A phenylalanine on one of the target's helices, with a tyrosine and another phenylalanine nearby, gave this site its aromatic character. The target was a DUF4219 domain-containing protein from grapevine, Vitis vinifera, possibly just one domain of it, and the binder was a nanobody. All structures and binding effects here were computed, and none was checked by experiment.

Target sequence: MEPHQEGASIGRPPFLTGKNYSHWKVRMQYFLKMQSEKVWNAVEFGWSPPKVLDREGRPTHVIKPKLEWDRGDNEASENNARAMYSIFNAISTDEFRRIATCTSAKEAWDIL

Starting nanobody: EVQLVESGGGLVQAGGSLRLSCVASGITSPSPLMAWYRQPPGNERDWVATIFYSRTAYADSVKGRFTVSRDNAKNTLYLQMNSLEPEDTATYYCWDFERYIWGQGTLVTVSS

Computed backbone of the complex, before any changes:
Amino acid sequence: MEPHQEGASIGRPPFLTGKNYSHWKVRMQYFLKMQSEKVWNAVEFGWSPPKVLDREGRPTHVIKPKLEWDRGDNEASENNARAMYSIFNAISTDEFRRIATCTSAKEAWDIL
Amino acid sequence: EVQLVESGGGLVQAGGSLRLSCVASGITSPSPLMAWYRQPPGNERDWVATIFYSRTAYADSVKGRFTVSRDNAKNTLYLQMNSLEPEDTATYYCWDFERYIWGQGTLVTVSS
């Protein structure tokens, strides 16, 4: 256990100590689910920005303009952000560098 | 409407310095997780730096030369760029992870 370990308390995410990723992931999953199932869904299933659909209803490569996002689009984005913030709050500066480019909680989760 | 507006770009000789600003408007509280990206002419956007509260991370190509910081009272994100090289020539964008929005960009040209 590193001497710089901090932040583990009731109501805060479990802090990742050393390289105990598997144990931490179990506790973190619990923490995220207790916030809401939708926050955990962002980790489990991933999130990406909403895309414009083609005539068959399939996503294209074109990101929907932000002003055109509906309530569901915005809610999904907010749940991803909450998951990201929880993960970022749960890690050391060294681990932060590894996920600093991630825009999805699933991406960050899979790297750790 | 929330907007990010970059400024401070311009033409500078190699070895010079610039300080970029990104002002967020239309918000009541600053996002804890923000980043700078850059897009060299004819290339894709590359990650430059991320800030989460007081923690920072940098791309290897800019580490030691660039410093990201913020002033939450002004809702402003900064990028101090020192020892500039011609390879730093790009349009620089700020990025808000929570709101999933980009700024309009500010052009930095570094001449030899």
């Amino acid at each position: 256990m590193e001497p710089h370990q901090e932040g583990a308390s009731i109501g805060r995410p479990p802090f990742l100590t050393g390289k105990n990723y598997s144990h931490w992931k179990v506790r973190m999953q619990y923490f995220l689910k207790m916030q809401s199932e939708k926050v955990w869904n962002a980790v489990e299933f991933g999130w990406s920005p909403p895309k414009v659909l083609d005539r068959e209803g399939r996503p294209t490569h074109v990101i929907k303009p932000k002003l055109e996002w509906d309530r569901g689009d915005n809610e999904a984005s907010e749940n991803n952000a909450r998951a990201m913030y929880s993960i970022f709050n749960a890690i050391s500066t060294d681990e932060f560098r590894r996920i600093a480019t991630c825009t999805s909680a699933k991406e960050a989760w899979d790297i750790l | 409407e929330v907007q990010l507006v970059e400024s401070g770009g311009g033409l500078v000789q190699a070895g010079g310095s610039l300080r970029l600003s990104c002002v967020a408007s239309g918000i009541t509280s600053p996002s804890p997780l923000m980043a700078w990206y850059r897009q060299p002419p004819g290339n894709e956007r590359d990650w430059v730096a991320t800030i989460f509260y007081s923690r920072t991370a940098y791309a290897d190509s800019v580490k030691g030369r660039f410093t990201v910081s913020r002033d939450n009272a002004k809702n402003t994100l900064y990028l101090q760029m020192n020892s500039l090289e011609p390879e730093d020539t790009a349009t620089y964008y700020c990025w808000d992870f929570e709101r999933y929005i980009w700024g309009q960009g500010t052009l930095v040209t570094v001449s030899s």

Numbering ran sequentially along each chain, without an antibody scheme. At the outset, the binder's CDR1 and CDR2 loops covered that phenylalanine, Phe88, along with target Tyr85 and Phe96, while CDR3 reached target Trp47, Pro49 and Trp69. Each candidate was made from the best design so far, the parent sequence, and compared with it.

## Candidate 1: position 32

Changing Pro32 to Val in CDR1 was predicted to be neutral. Both small, nonpolar side chains rested against target Tyr85, so this contact apparently did not require proline's ring. The edit was not kept.

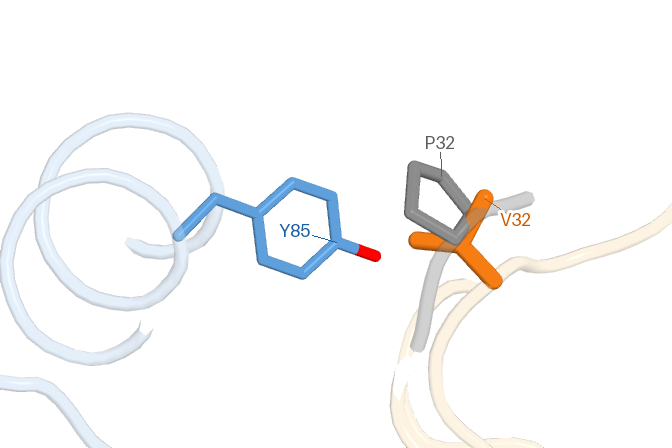
Pro32 to Val beside target Tyr85, with the old side chain gray, the new one orange and target residues blue. The close-ups each come from a single predicted structure, whose polar contacts are dashed; some don't hold up in repeat predictions, and the text doesn't count them.

## Candidate 2: positions 52 and 57

With Phe52 to Tyr and Ala57 to Pro, both in CDR2, predicted binding was far weaker. Phe52 had lain against target Tyr85, Phe88, Asn89 and Phe96, and Ala57 against Phe96 and Arg97. The candidate could not be placed reliably on the target, leaving the added hydroxyl and the stiffened backbone both suspect.

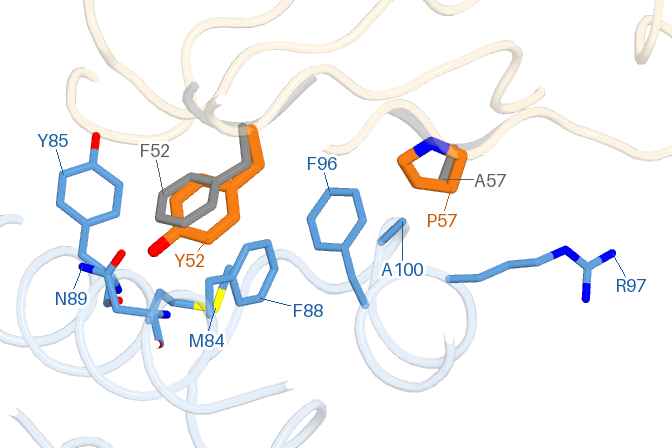
Phe52 to Tyr and Ala57 to Pro, overlaid on the parent's pose near target Tyr85, Phe88, Phe96 and Arg97.

## Candidate 3: positions 52 and 95

Phe52 to Ile, together with Trp95 to Val in CDR3, made a much poorer predicted binder. No dependable complex emerged. Isoleucine may have fitted the target's aromatic patch less well than a flat ring. Trp95 had only grazed target Thr103, but might have supported the nanobody's own structure.

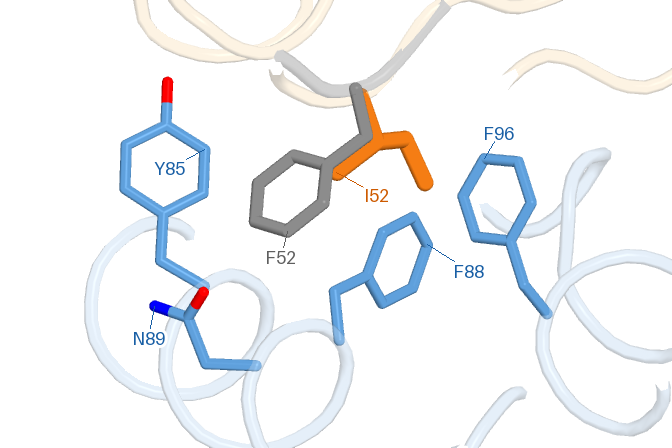
Phe52 to Ile, superimposed on the parent's pose with target Tyr85, Phe88, Asn89 and Phe96.

## Candidate 4: positions 33 and 99

Leu33 to Ser in CDR1 and Arg99 to Tyr in CDR3 left predicted binding essentially unchanged. Serine gave up leucine's contacts with target Tyr85 and Phe88, while tyrosine settled against target Lys66, which arginine had only brushed. Elsewhere, binder Tyr53 picked up Tyr85 as Pro32 and Glu98 let go of it. Gains and losses may have cancelled, and neither edit was retained.

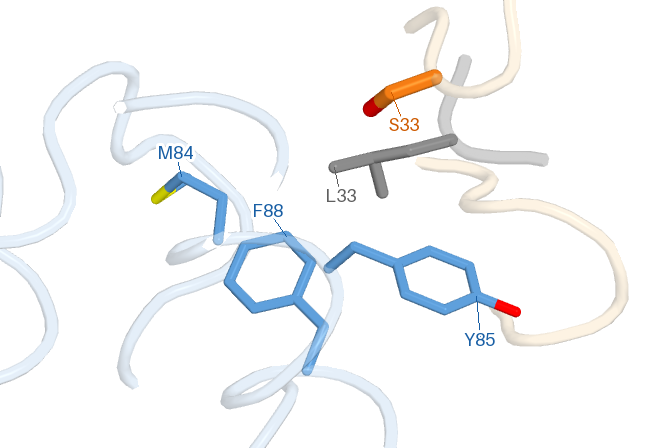
Leu33 to Ser near target Met84, Tyr85 and Phe88.

## Candidate 5: position 33

Leu33 to Arg gave a better predicted binder. Arginine lost leucine's contact with target Tyr85, but still lay against Phe88 and reached the backbone of Ala100 and Cys102 to form hydrogen bonds. A long nonpolar stem with a hydrogen-donating tip seemed to suit this meeting of helix and loop, although binder Thr50 lost its own bond to Ala100. This became the parent sequence.

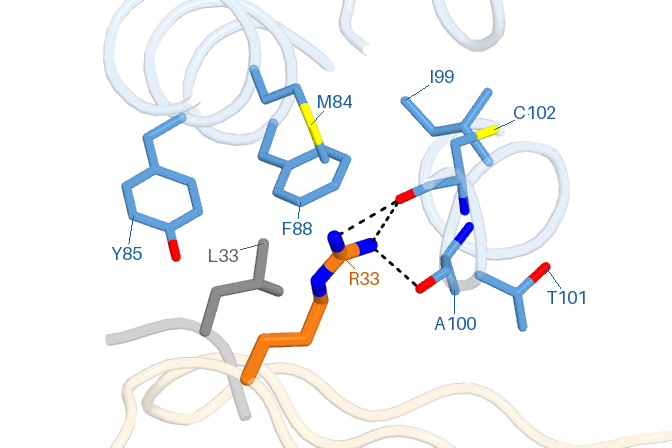
Leu33 to Arg among target Tyr85, Phe88, Ala100 and Cys102.

## Candidate 6: position 52

Phe52 to Asn was predicted to be strongly deleterious. The ring had covered target Tyr85, Phe88 and Phe96, and without it the model found no convincing arrangement. As a lone edit, this suggested that a small polar amide could not replace a broad hydrophobic surface here.

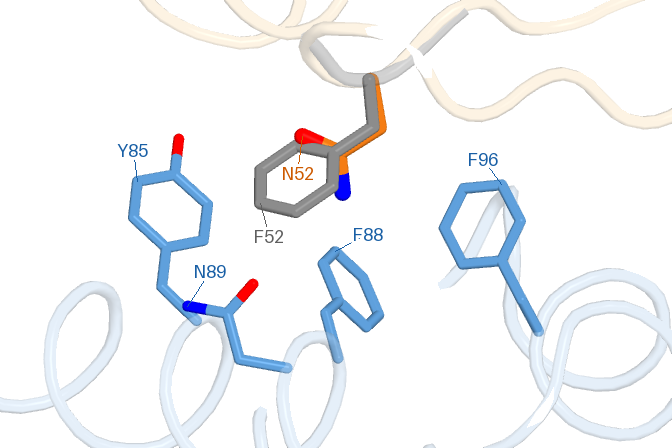
Phe52 to Asn, laid over the parent's pose beside target Tyr85, Phe88 and Phe96.

## Candidate 7: position 97

After Phe97 to Tyr in CDR3, predicted binding was about the same. Either ring leaned on target Thr101, so there appeared to be room for a hydroxyl. A hydrogen bond between binder Arg55 and target Thr93 disappeared at no evident cost. The parent sequence stayed as it was.

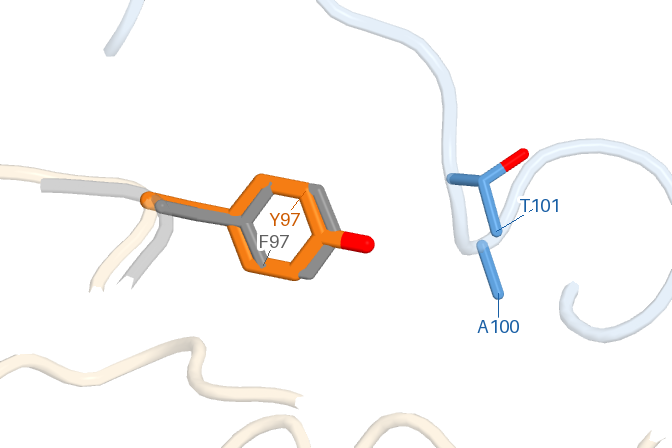
Phe97 to Tyr next to target Ala100 and Thr101.

## Candidate 8: positions 50 and 98

Combining Thr50 to Arg in CDR2 with Glu98 to Leu in CDR3 sharply reduced predicted binding. Thr50 had sat against target Ala100, and Glu98 had touched and hydrogen-bonded to target Tyr85. With no trustworthy pose, crowding by arginine could not be distinguished from loss of glutamate's bond.

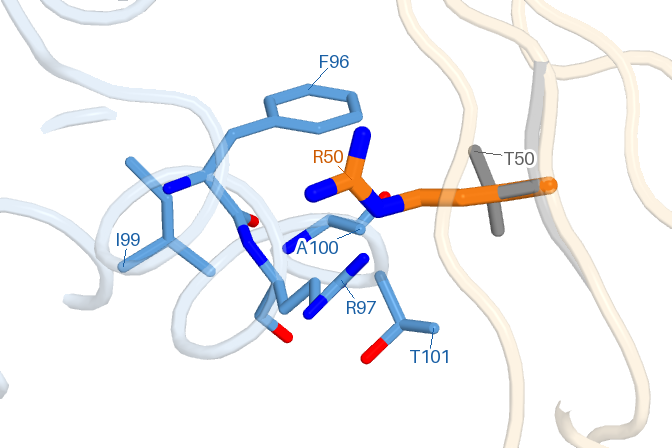
Thr50 to Arg, overlaid on the parent's pose near target Arg97, Ala100 and Thr101.

## Candidate 9: position 32

Pro32 to Trp produced a poorer predicted binder. Tryptophan still met target Tyr85. Binder Tyr53 gained contact with that residue too, and Ser54 bonded to target Glu2, while Arg55 lost Thr93. These shifts did not clearly explain the decline, though the bulky ring may have strained a spot where valine had fitted.

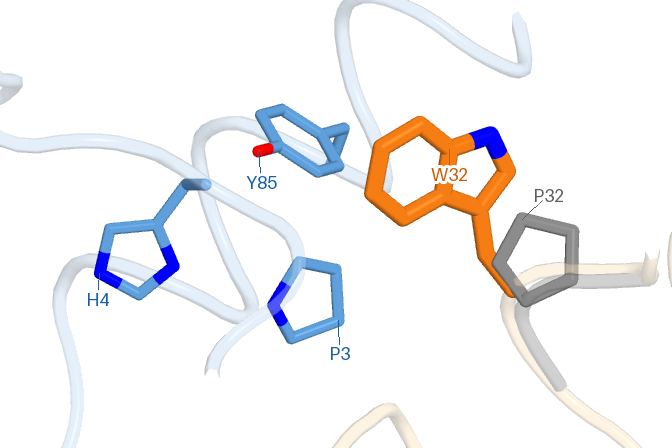
Pro32 to Trp with target Pro3, His4 and Tyr85.

## Candidate 10: positions 33 and 57

Predicted binding was much weaker with Arg33 to Ser and Ala57 to Asn. The model could not settle on a complex. Serine was too short to reproduce arginine's bonds to the target loop, but it had been tolerated in candidate 4, so a larger, polar residue against target Phe96 and Arg97 may also have mattered.

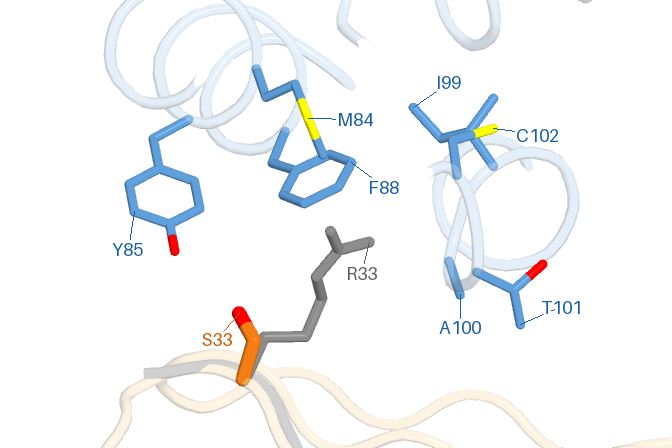
Arg33 to Ser, superimposed on the parent's pose with target Phe88, Ala100 and Cys102.

## Candidate 11: positions 55 and 57

The CDR2 pair Arg55 to Glu and Ala57 to Gly was predicted to be highly deleterious. Arg55 had rested on target Phe96 and hydrogen-bonded to Thr93 and the backbone of Phe88, Ile91 and Ser92. Glutamate would put negative charge near backbone oxygens, and glycine would remove alanine's methyl contact. Either might explain why no reliable pose remained.

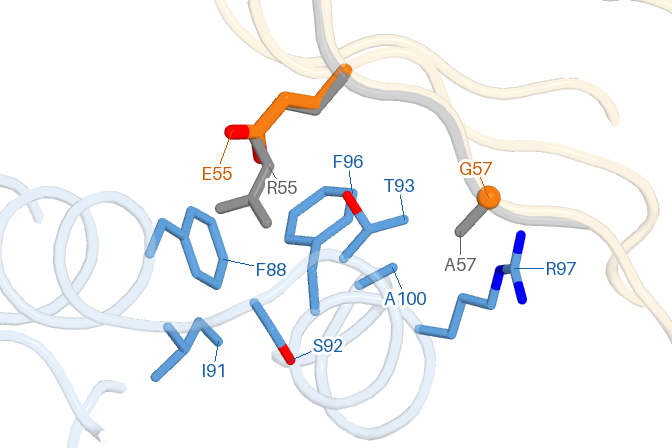
Arg55 to Glu and Ala57 to Gly, laid over the parent's pose near target Phe88, Thr93, Phe96 and Arg97.

## Candidate 12: position 52

On its own, Phe52 to Tyr reduced predicted binding. Tyrosine held on to target Phe88 and Phe96 but lost Tyr85. Hydrogen bonds from binder Glu98 to Tyr85, and from Arg55 to Ser92 and Thr93, also went. Even one hydroxyl seemed to disturb the fit, although a ring fared better than asparagine had.

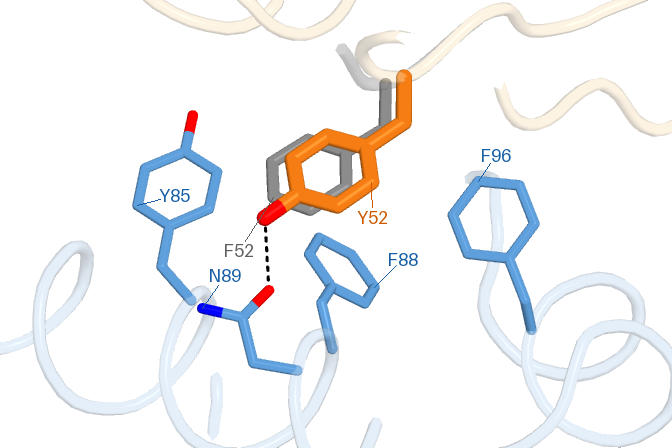
Phe52 to Tyr among target Tyr85, Phe88, Asn89 and Phe96.

## Candidate 13: positions 97 and 98

Phe97 to Thr with Glu98 to Val yielded a far poorer predicted binder. These short, branched residues replaced the ring on target Thr101 and the hydrogen-bond partner of target Tyr85. Their placement was too uncertain to interpret, and neither edit could be singled out.

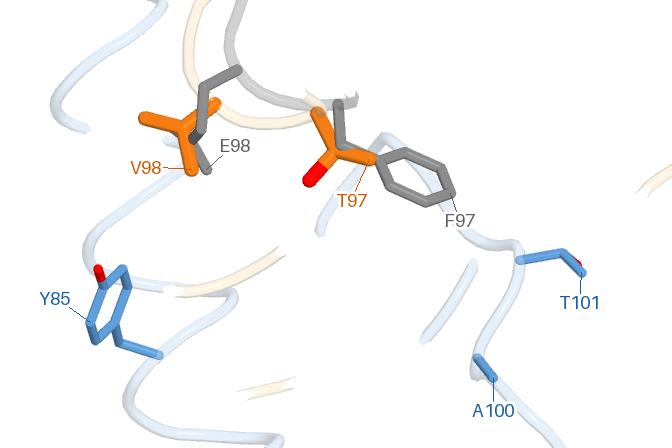
Glu98 to Val and Phe97 to Thr, overlaid on the parent's pose with target Tyr85, Ala100 and Thr101.

## Candidate 14: position 30

Pro30 to Ser in CDR1 was predicted to be neutral. Neither residue made lasting contact with the target, which probably explained the indifference. The edit was set aside.

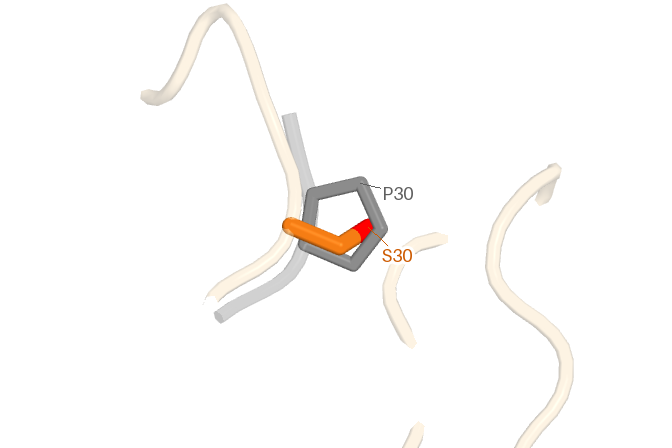
Pro30 to Ser, with no target residue close enough to be drawn.

## Candidate 15: positions 50 and 55

With Thr50 to Ser and Arg55 to Pro, predicted binding was greatly reduced. Serine removed a methyl group beside target Ala100, while proline removed arginine's hydrogen bonds and could have distorted CDR2. No credible complex was found, and the two effects could not be separated.

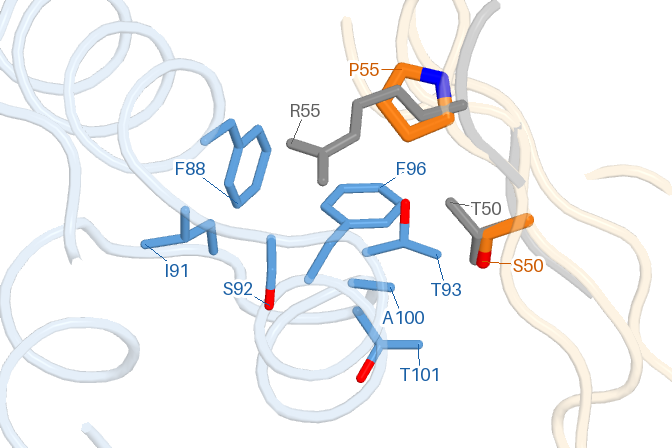
Arg55 to Pro and Thr50 to Ser, superimposed on the parent's pose near target Phe88, Thr93, Phe96 and Ala100.

## Candidate 16: position 97

Phe97 to Met weakened predicted binding. Methionine still touched target Thr101, but the surroundings shifted. Binder Arg33 lost its bond to target Ala100 as Thr50 regained one, Glu98 lost its bond to Tyr85, and Tyr100 traded target Trp69 for Thr103. Since tyrosine had been tolerated, a rigid ring may have helped organize these neighbors.

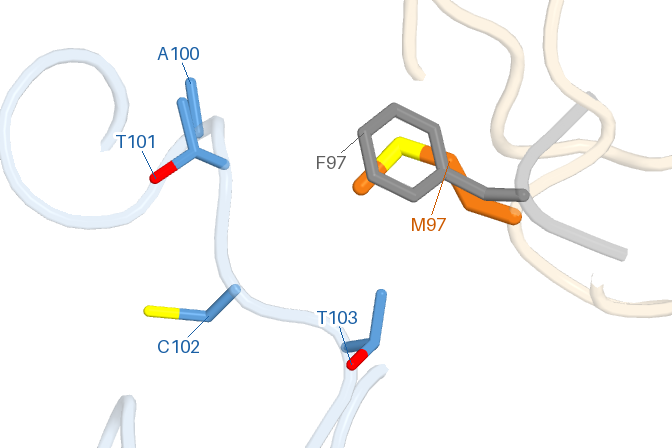
Phe97 to Met beside target Ala100, Thr101, Cys102 and Thr103.

## Candidate 17: positions 55 and 99

Together, Arg55 to Leu and Arg99 to Asn improved predicted binding. Leucine kept the contact with target Phe96 while giving up all of arginine's hydrogen bonds, and Asn99, like its predecessor, only skimmed target Lys66. Leucine may have suited the aromatic surface, or shedding positive charge may have helped near target Lys66 and Arg97. The contacts did not settle which edit mattered, and both passed into the parent sequence.

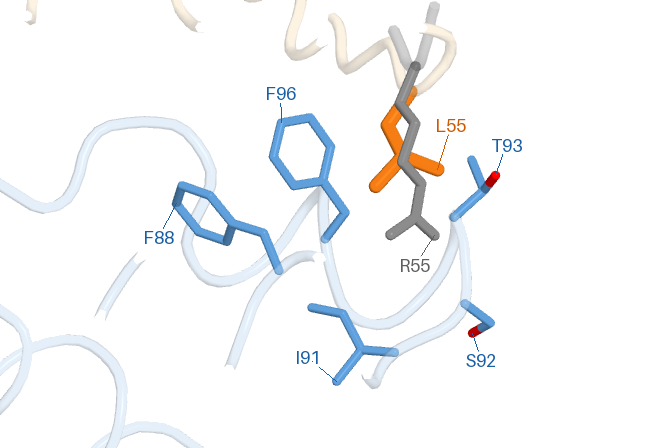
Arg55 to Leu with target Phe88, Ile91, Ser92, Thr93 and Phe96.

## Candidate 18: position 50

Thr50 to Lys was predicted to be severely deleterious. Threonine had fitted against target Ala100, whereas the lysine candidate had no dependable pose. A long, positive side chain probably lacked room or was repelled by nearby charges, a reading also consistent with the earlier arginine here.

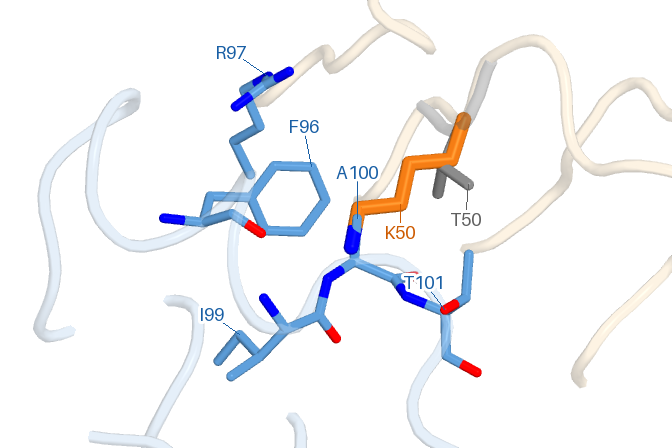
Thr50 to Lys, laid over the parent's pose near target Arg97, Ala100 and Thr101.

## Candidate 19: positions 55 and 58

Leu55 to Phe and Tyr58 to Ser, both in CDR2, made a much poorer predicted binder. Phenylalanine still met target Phe96, but Ser58 lost the hydrogen bond that Tyr58's backbone had made to target Arg97. Because serine has the same backbone atoms, the loop may have shifted, through either edit or both.

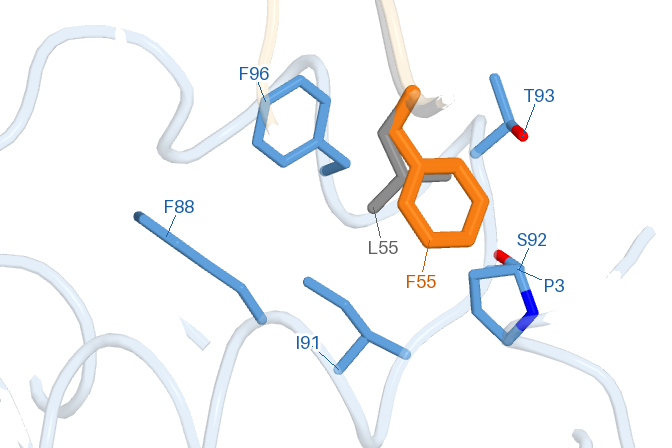
Leu55 to Phe near target Pro3, Phe88, Thr93 and Phe96.

## What the predictions favored

The best design was candidate 17, carrying Leu33 to Arg, Arg55 to Leu and Arg99 to Asn. Its predicted binding was far stronger than that of the starting nanobody, though its modelled interface was only moderately certain.

Final nanobody: EVQLVESGGGLVQAGGSLRLSCVASGITSPSPRMAWYRQPPGNERDWVATIFYSLTAYADSVKGRFTVSRDNAKNTLYLQMNSLEPEDTATYYCWDFENYIWGQGTLVTVSS

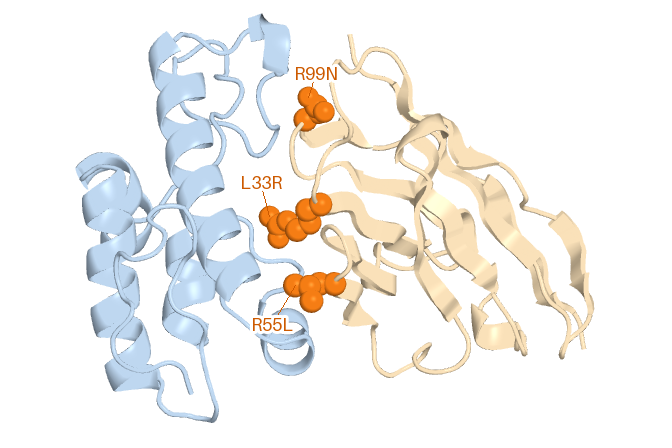
The whole final complex, with the target pale blue, the binder pale orange and side chains that differ from the start as orange spheres.

On the binder, the predictions favored phenylalanine at 52 against target Tyr85, Phe88 and Phe96, and arginine at 33 spanning from Phe88 to the backbone of Ala100 and Cys102. They also favored a compact threonine at 50 beside target Ala100 and an aromatic ring at 97 on target Thr101. Leucine at 55, against target Phe96, was supported only in combination with Asn99.

Around this core, binder Tyr100 lay against target Trp47, Pro49, Ile63 and Trp69, and Asp60 formed a salt bridge with target Arg97, though neither was varied. Ala57, Tyr58 and Glu98 seemed prudent to keep, but were only ever changed alongside another residue.

The predictions argued against polar groups at 52, long positive side chains at 50, tryptophan at 32 and methionine at 97. Overall, they favored close nonpolar cover of the target's aromatic patch, with hydrogen bonds reaching the backbone of the adjoining loop.